The target is the cell division protein SepF from Cyanobium, possibly a single domain of it.

Target sequence: MQSPFGDWLPEVVVFHPIGFEDAQAIVEAVRELKTAVVHAGAMDRAEAQRLIDFVAGGVCAIDGQAECLDPLTFVFAPEVIALQRDRPAES

Starting minibinder sequence: SDPGKIPLKIFEVESEEEAERVRKETEKEYREEKGPNAYVLAFLLYLGDGRYLHLFLLINPNDDDDN

Predicted structure:
């Protein structure tokens, strides 16, 4: 398909999870072709890691992508999105 | 890079001036490549530690959905 997004607009949604139960909604957003930015700064570090691992596994299962920006900040995207982490500071 | 995918660029920026400069240059370059209908959707997110995350979705609608 030359234009898989011709009938819809890509979306970016932001999650600030407070507990592991929030993980399922994040995976569902990516399954619905949304790009999810997850900032888990309100969670205990160990529980945040558990949530992030669960979401990463779910996203991988649907051929999505993940980019780790720091231990509490991730971007998860559906296959239709090409994630590109640019580092202008390296220039 | 991959055909048929929507590019999303991710930057970490430290100031609003840097964010605005990167946005303008990114949109200019994308329009030069894809045509005047192309643009970026920019999202500036505060990370809580004095750092910002700037995401650009590179959009090329290529039809008259704009009307």
């Amino acid at each position: 398909m030359q234009s898989p997004f011709g009938d819809w607009l890509p979306e970016v949604v932001v999650f600030h999870p407070i507990g592991f139960e929030d993980a399922q909604a994040i995976v569902e957003a990516v399954r619905e072709l949304k790009t999810a930015v997850v900032h888990a700064g309100a969670m205990d570090r160990a529980e945040a890691q558990r949530l992030i691992d669960f979401v990463a596994g779910g996203v991988c299962a649907i051929d999505g992508q993940a980019e780790c920006l720091d231990p509490l900040t991730f971007v998860f995207a559906p296959e239709v999105i090409a994630l590109q982490r640019d580092r202008p500071a390296e220039s | 890079s991959d055909p048929g995918k929507i590019p999303l660029k991710i930057f970490e920026v430290e100031s609003e001036e840097e964010a605005e400069r990167v946005r303008k240059e990114t949109e200019k370059e994308y329009r030069e490549e894809k045509g005047p209908n192309a643009y970026v959707l920019a999202f500036l997110l505060y990370l809580g530690d004095g750092r910002y995350l700037h995401l650009f979705l590179l959009i090329n609608p290529n039809d008259d959905d704009d009307n």

All structures and binding effects described here are predicted by computation, and none has been measured in a laboratory.

What does L45I do in the binder's second strand? It gives a better predicted binder. Like the leucine it replaces, isoleucine rests against target V14 and V37. Elsewhere, binder L47 gains contact with target T73, while binder L55 leaves target V37 and binder I59 leaves target P10. These exchanges do not clearly explain the gain, but isoleucine branches close to the backbone, which may suit a strand. This mutant becomes the template, the best design so far and the basis for further mutations.

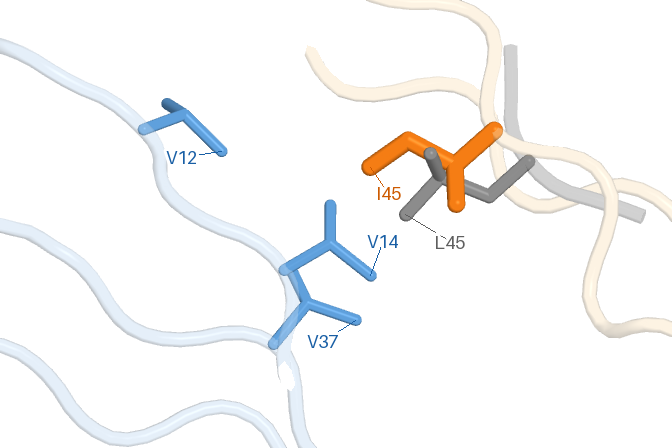
L45I beside target V12, V14 and V37, with the old side chain in gray, the new one in orange and target residues in blue. The close-ups each come from a single predicted structure, whose polar contacts are dashed; a bond that most other predictions lack is treated as absent in the text.

How does E18Q in the binder's first helix compare? The score is about the same. Neither glutamate nor glutamine holds a steady contact with the target, so the charge here seems to matter little. The template stays as it is.

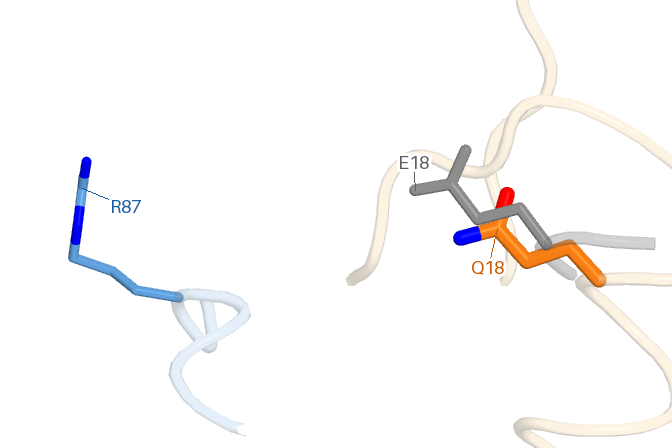
E18Q, shown with target R87.

What about L8F in the binder's first strand? This mutant is a far poorer predicted binder and is dropped. Binder L8 forms backbone hydrogen bonds with target A82 and Q84, pairing strand with strand, and its side chain lies against target T35, I81 and L83. Phenylalanine keeps all of this and also reaches target V12. No lost contact explains the result, though the rigid ring may crowd the space beside the paired strands.

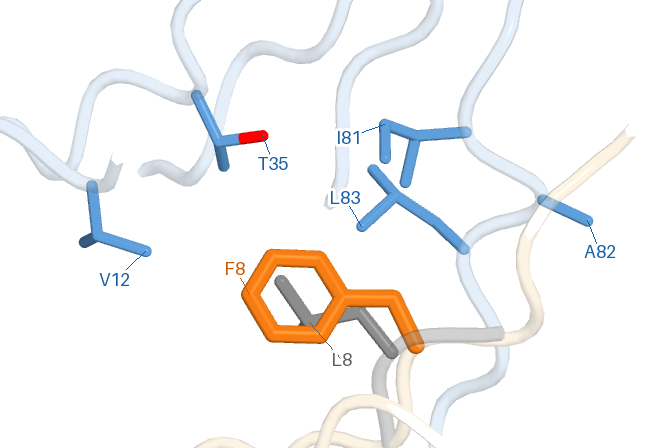
L8F among target V12, T35, I81, A82 and L83.

How do L8I and E18D fare together? The calculation disfavors them, and neither is kept. Binder I8 has the same partners as leucine, and binder position 18 still has no steady ones. Binder L41 gains contact with target L9, but the salt bridge from binder K9 to target D86 disappears. Isoleucine's shape may fit less well here, although its effect cannot be separated from that of the aspartate.

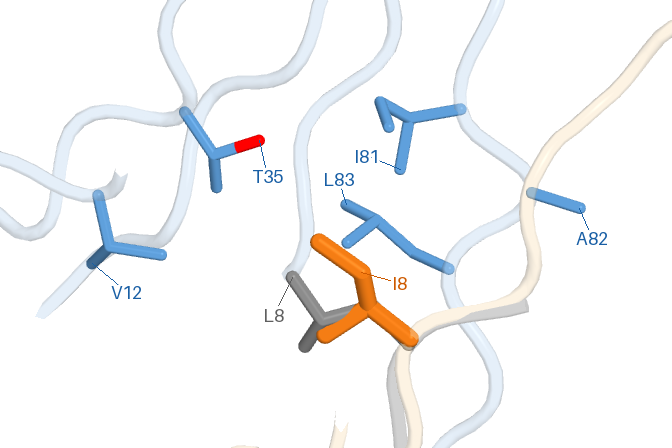
L8I among target V12, T35, I81, A82 and L83.

What follows from F43A with L57K, in the binder's second and third strands? The mutant is inferior by the score, so the template stands. Binder F43 rests on target V12 and binder L57 on target P10, whereas the alanine makes no steady contact and the lysine only grazes target L9. The binder shifts, with its I6 losing target W8 and its I10 losing target L69. Removing a ring and adding a charge could each weaken packing against this nonpolar surface.

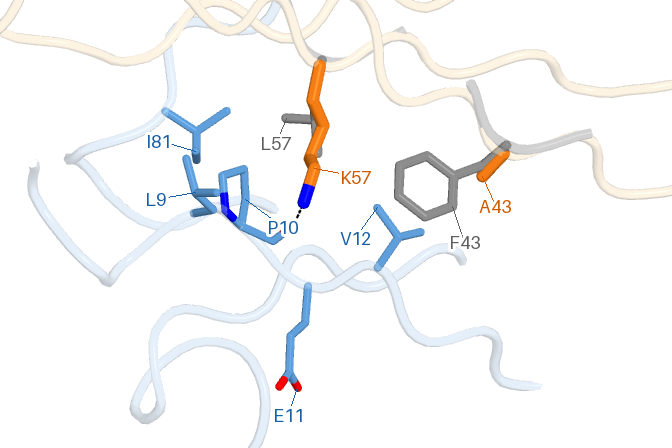
L57K and F43A, with target L9, P10, E11, V12 and I81.

What is the effect of I10F in the binder's first strand? The calculation has no real preference, and isoleucine stays. Binder I10 touches target E67, L69 and V75. The ring gives up V75, reaches target L83, Q84 and R85, and adds a backbone hydrogen bond with target D86 to the one with Q84. This site apparently has room for a larger side chain without rewarding it.

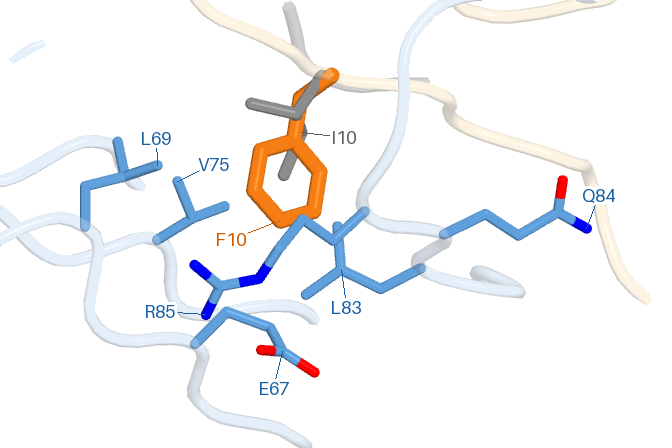
I10F with target E67, L69, V75, L83, Q84 and R85.

How does the design respond to L47V, in a binder loop? It is an equally good predicted binder, near enough, and the template is unchanged. Valine loses leucine's contact with target T73 but still touches target H39 and keeps the backbone hydrogen bond to it. That bond uses the binder's main chain, which may be why a shorter side chain is tolerated.

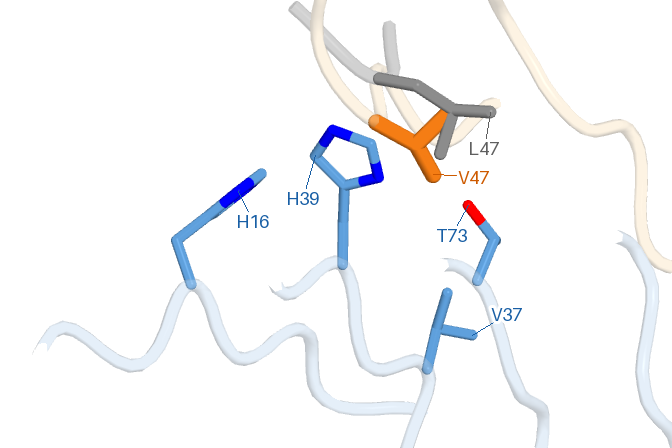
L47V with target H16, V37, H39 and T73.

What happens when L8F is combined with L47A? The calculation strongly disfavors the pair, and it is discarded. The binder cannot be placed on the target with confidence, so there are no reliable new contacts to compare. L8F alone already does great damage and could account for this, leaving the effect of L47A unknown.

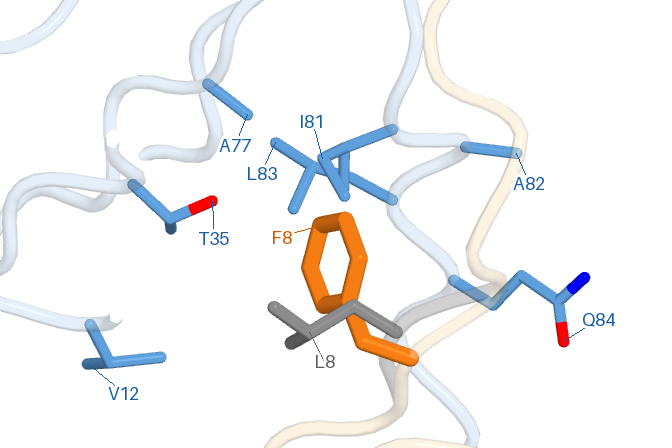
L8F with the mutant laid onto the template's pose, near target V12, T35, A77, I81 and L83.

Where do E18F and L57F take the design? The mutant is superior by the score. Binder L57 touches only target P10, while F57 spreads across target P10, V12, T35 and I81, a largely nonpolar patch that plausibly suits a broad ring. Binder F18 brushes target P88 and A89, where glutamate has no steady contact. Binder F11 and V22 also settle against target P88, and binder L8 loses target T35. Either mutation may contribute, and both enter the template.

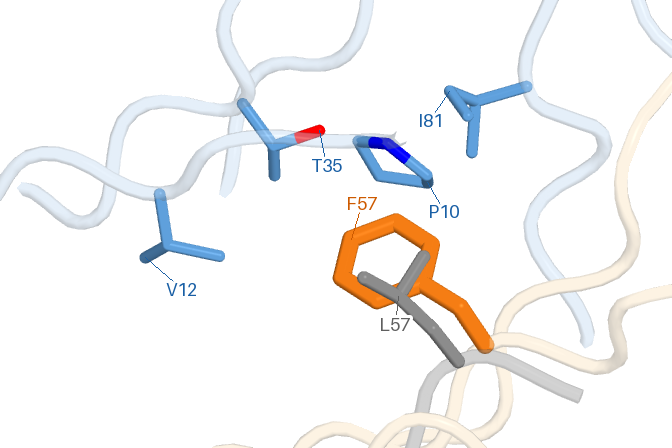
L57F with target P10, V12, T35 and I81.

What comes of E25R and N62D, one in each binder helix? The score hardly moves, and the pair is not adopted. Neither position has a steady target contact before or after, which probably explains why the altered charges make so little difference.

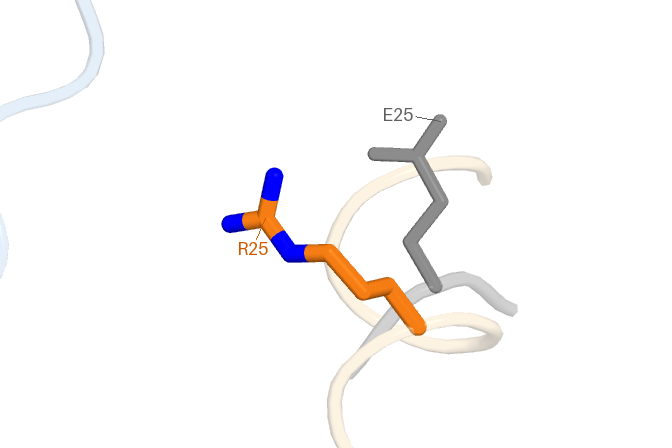
E25R, with no target residue close enough to be drawn.

How does K9E with F57H compare? It yields a poorer predicted binder, so the template is retained. Binder E9 loses lysine's salt bridge to target D86, although it keeps target Q84 and touches target R87. Binder H57 holds target P10 and I81 but no longer reaches V12 or T35. The smaller, more polar ring may cover this patch less well, and the charge reversal near an aspartate may add to the cost.

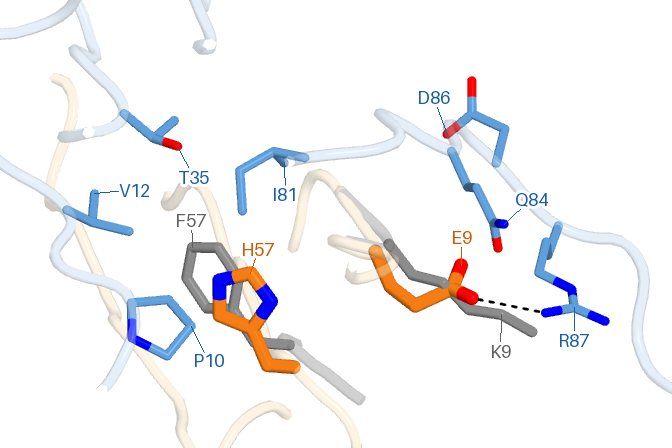
F57H and K9E, with target P10, V12, T35, I81, Q84, D86 and R87.

What do I6A and P7S do at the start of the binder's first strand? They make the mutant far inferior by the score, and both are rejected. Binder I6 nestles against target W8, P10 and I81. Alanine loses these contacts and keeps only the backbone hydrogen bonds with target V80 and A82. Binder S7 forms a hydrogen bond to target Q84, which proline only skims, while binder K5 loses its packing against target E79 and A82. The missing hydrophobic contact is a likely cause, though giving up proline's rigidity could also matter.

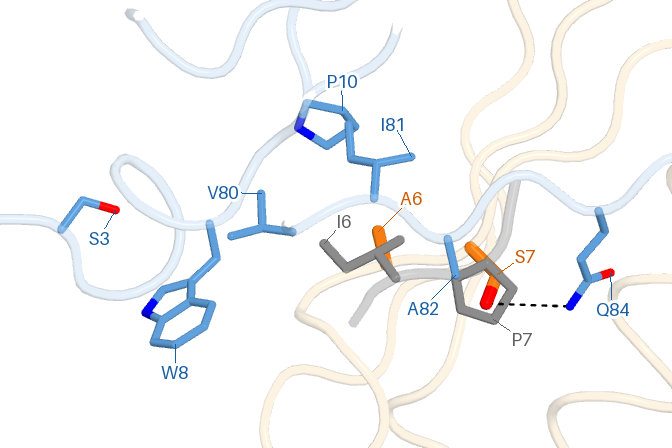
I6A and P7S, with target W8, P10, V80, I81, A82 and Q84.

How do N60D and D63A, toward the binder's C-terminus, affect the prediction? The mutant is neither favored nor disfavored, and the template stays. Both original residues only graze target Q2, and their replacements have no steady partner. The salt bridge from binder K9 to target D86 also goes, suggesting that it is dispensable.

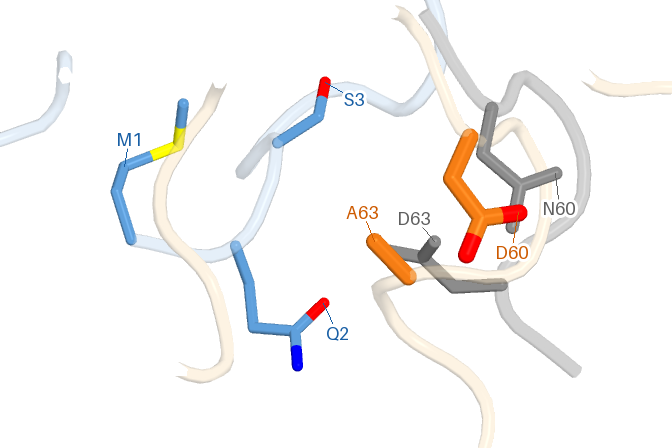
D63A and N60D near target M1, Q2 and S3.

What is the result of I6L with I10M? This mutant is level with the template by the score and does not replace it. Binder L6 preserves isoleucine's contacts with target W8, P10 and I81. Binder M10 keeps target E67, L69, V75 and L83, extends to R85, and makes backbone hydrogen bonds with Q84 and D86. Binder E12 gains a salt bridge to target R85, but binder K9 loses its own, and binder D49 approaches the like-charged target D70. Both mutated positions seem to accept another sizable nonpolar side chain.

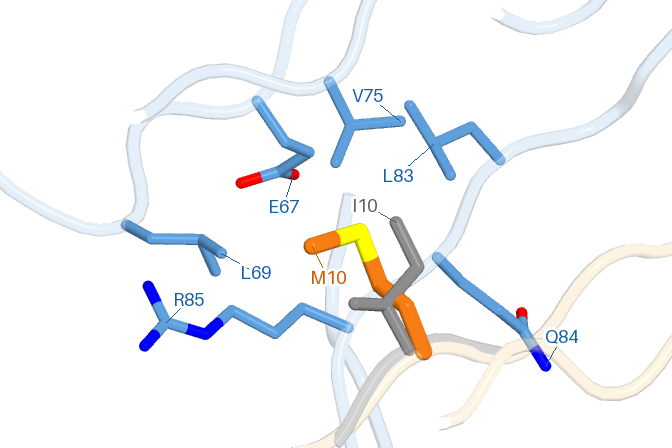
I10M with target E67, L69, V75, L83, Q84 and R85.

What about L47H with N60M? The calculation disfavors this mutant, and it is set aside. Binder H47 touches target H39 but loses leucine's backbone hydrogen bond to it, along with the contact to target T73. Binder M60 has no steady partner. The binder shifts, its D49 lets go of target H39, and its E12 nears the like-charged target D70. Since valine at position 47 keeps the backbone bond and is tolerated, disturbing this loop's hold on H39 is a plausible cause, though N60M may share in it.

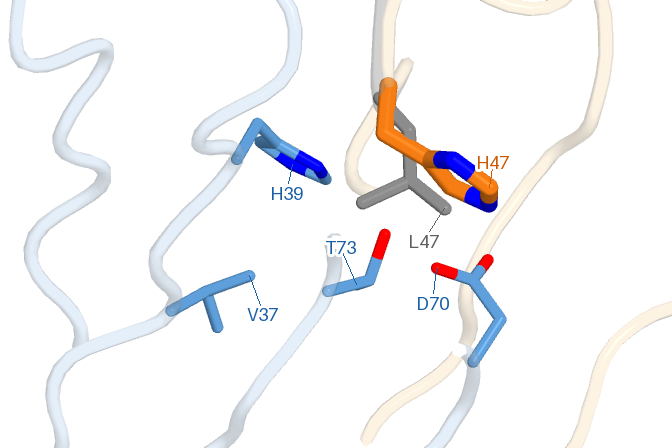
L47H with target V37, H39, D70 and T73.

How does the pairing of L8A and E25R fare? It is a better predicted binder. Binder A8 gives up target I81 but keeps L83 and the backbone hydrogen bonds with A82 and Q84. Binder R25 now lightly touches the target's tail from P88 to S91. Binder I10 gains a backbone bond with target D86, and a salt bridge from binder E12 to target R85 appears as the one from binder K9 is lost.

With binder F57 already covering target T35 and I81, a small residue at position 8 may let the strands settle together, consistent with the poor showing of phenylalanine there. E25R made little difference alongside N62D, which points toward L8A, but neither mutation is tested alone. Both join the template.

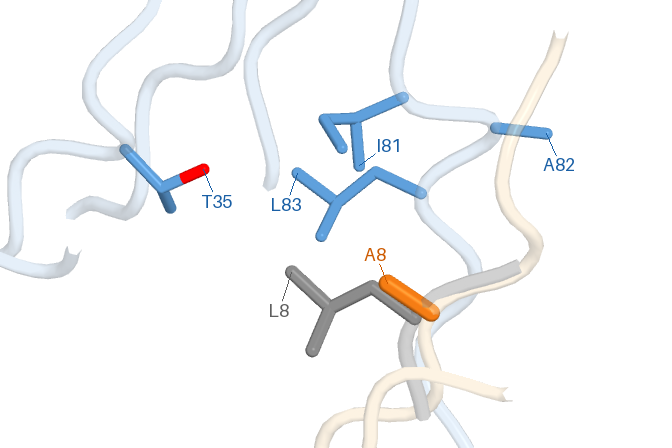
L8A with target T35, I81, A82 and L83.

What do F18Q and Y39F do? The mutant is inferior by the score and is not carried forward. In this template, binder F18 lies against target P88, A89 and E90, whereas glutamine makes no steady contact. Binder position 39 only brushes target L9 with either ring. Binder E12 also loses its salt bridge, and binder I45 loses target V12. Glutamine is harmless in place of glutamate, which has no contact to lose, so the cost here probably reflects the missing F18 ring, although Y39F cannot be excluded.

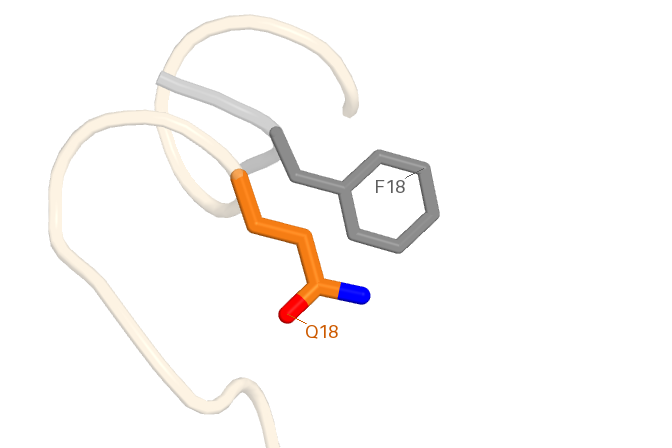
F18Q with the template binder laid onto the mutant's pose, and no target residue close enough to be drawn.

The best design overall carries L8A, E18F, E25R, I45 from the L45I mutation, and L57F. It is a far better predicted binder than the starting design, and its interface is modelled with confidence.

Final sequence: SDPGKIPAKIFEVESEEFAERVRKRTEKEYREEKGPNAYVLAFLIYLGDGRYLHLFFLINPNDDDDN

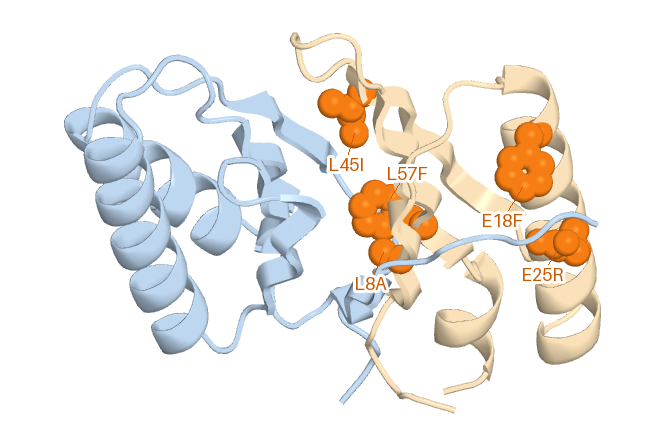
The whole final complex, with the target in pale blue, the binder in pale orange and the side chains that differ from the start as orange spheres.

The predictions favor a binder that pairs a strand with target V80 to D86, through backbone hydrogen bonds at binder positions 6, 8 and 10. Position 6 does well with isoleucine or leucine against target W8, P10 and I81. Position 8 does well with alanine, at least alongside F57 and R25, while position 10 accepts isoleucine, methionine or phenylalanine.

Across the rest of the binder's sheet, the calculation favors nonpolar cover, with F43 on target V12, I45 on target V14 and V37, and F57 over target P10, V12, T35 and I81. At the edges, it favors leucine or valine at binder position 47, with a backbone bond to target H39, and appears to favor phenylalanine at position 18 against the target's tail.

The predictions argue most clearly against phenylalanine at binder position 8. On the evidence of paired mutations, they also discourage alanine at 6 or 43, isoleucine at 8, lysine or histidine at 57, and histidine at 47. Changing charges on residues that hardly reach the target brings little predicted benefit.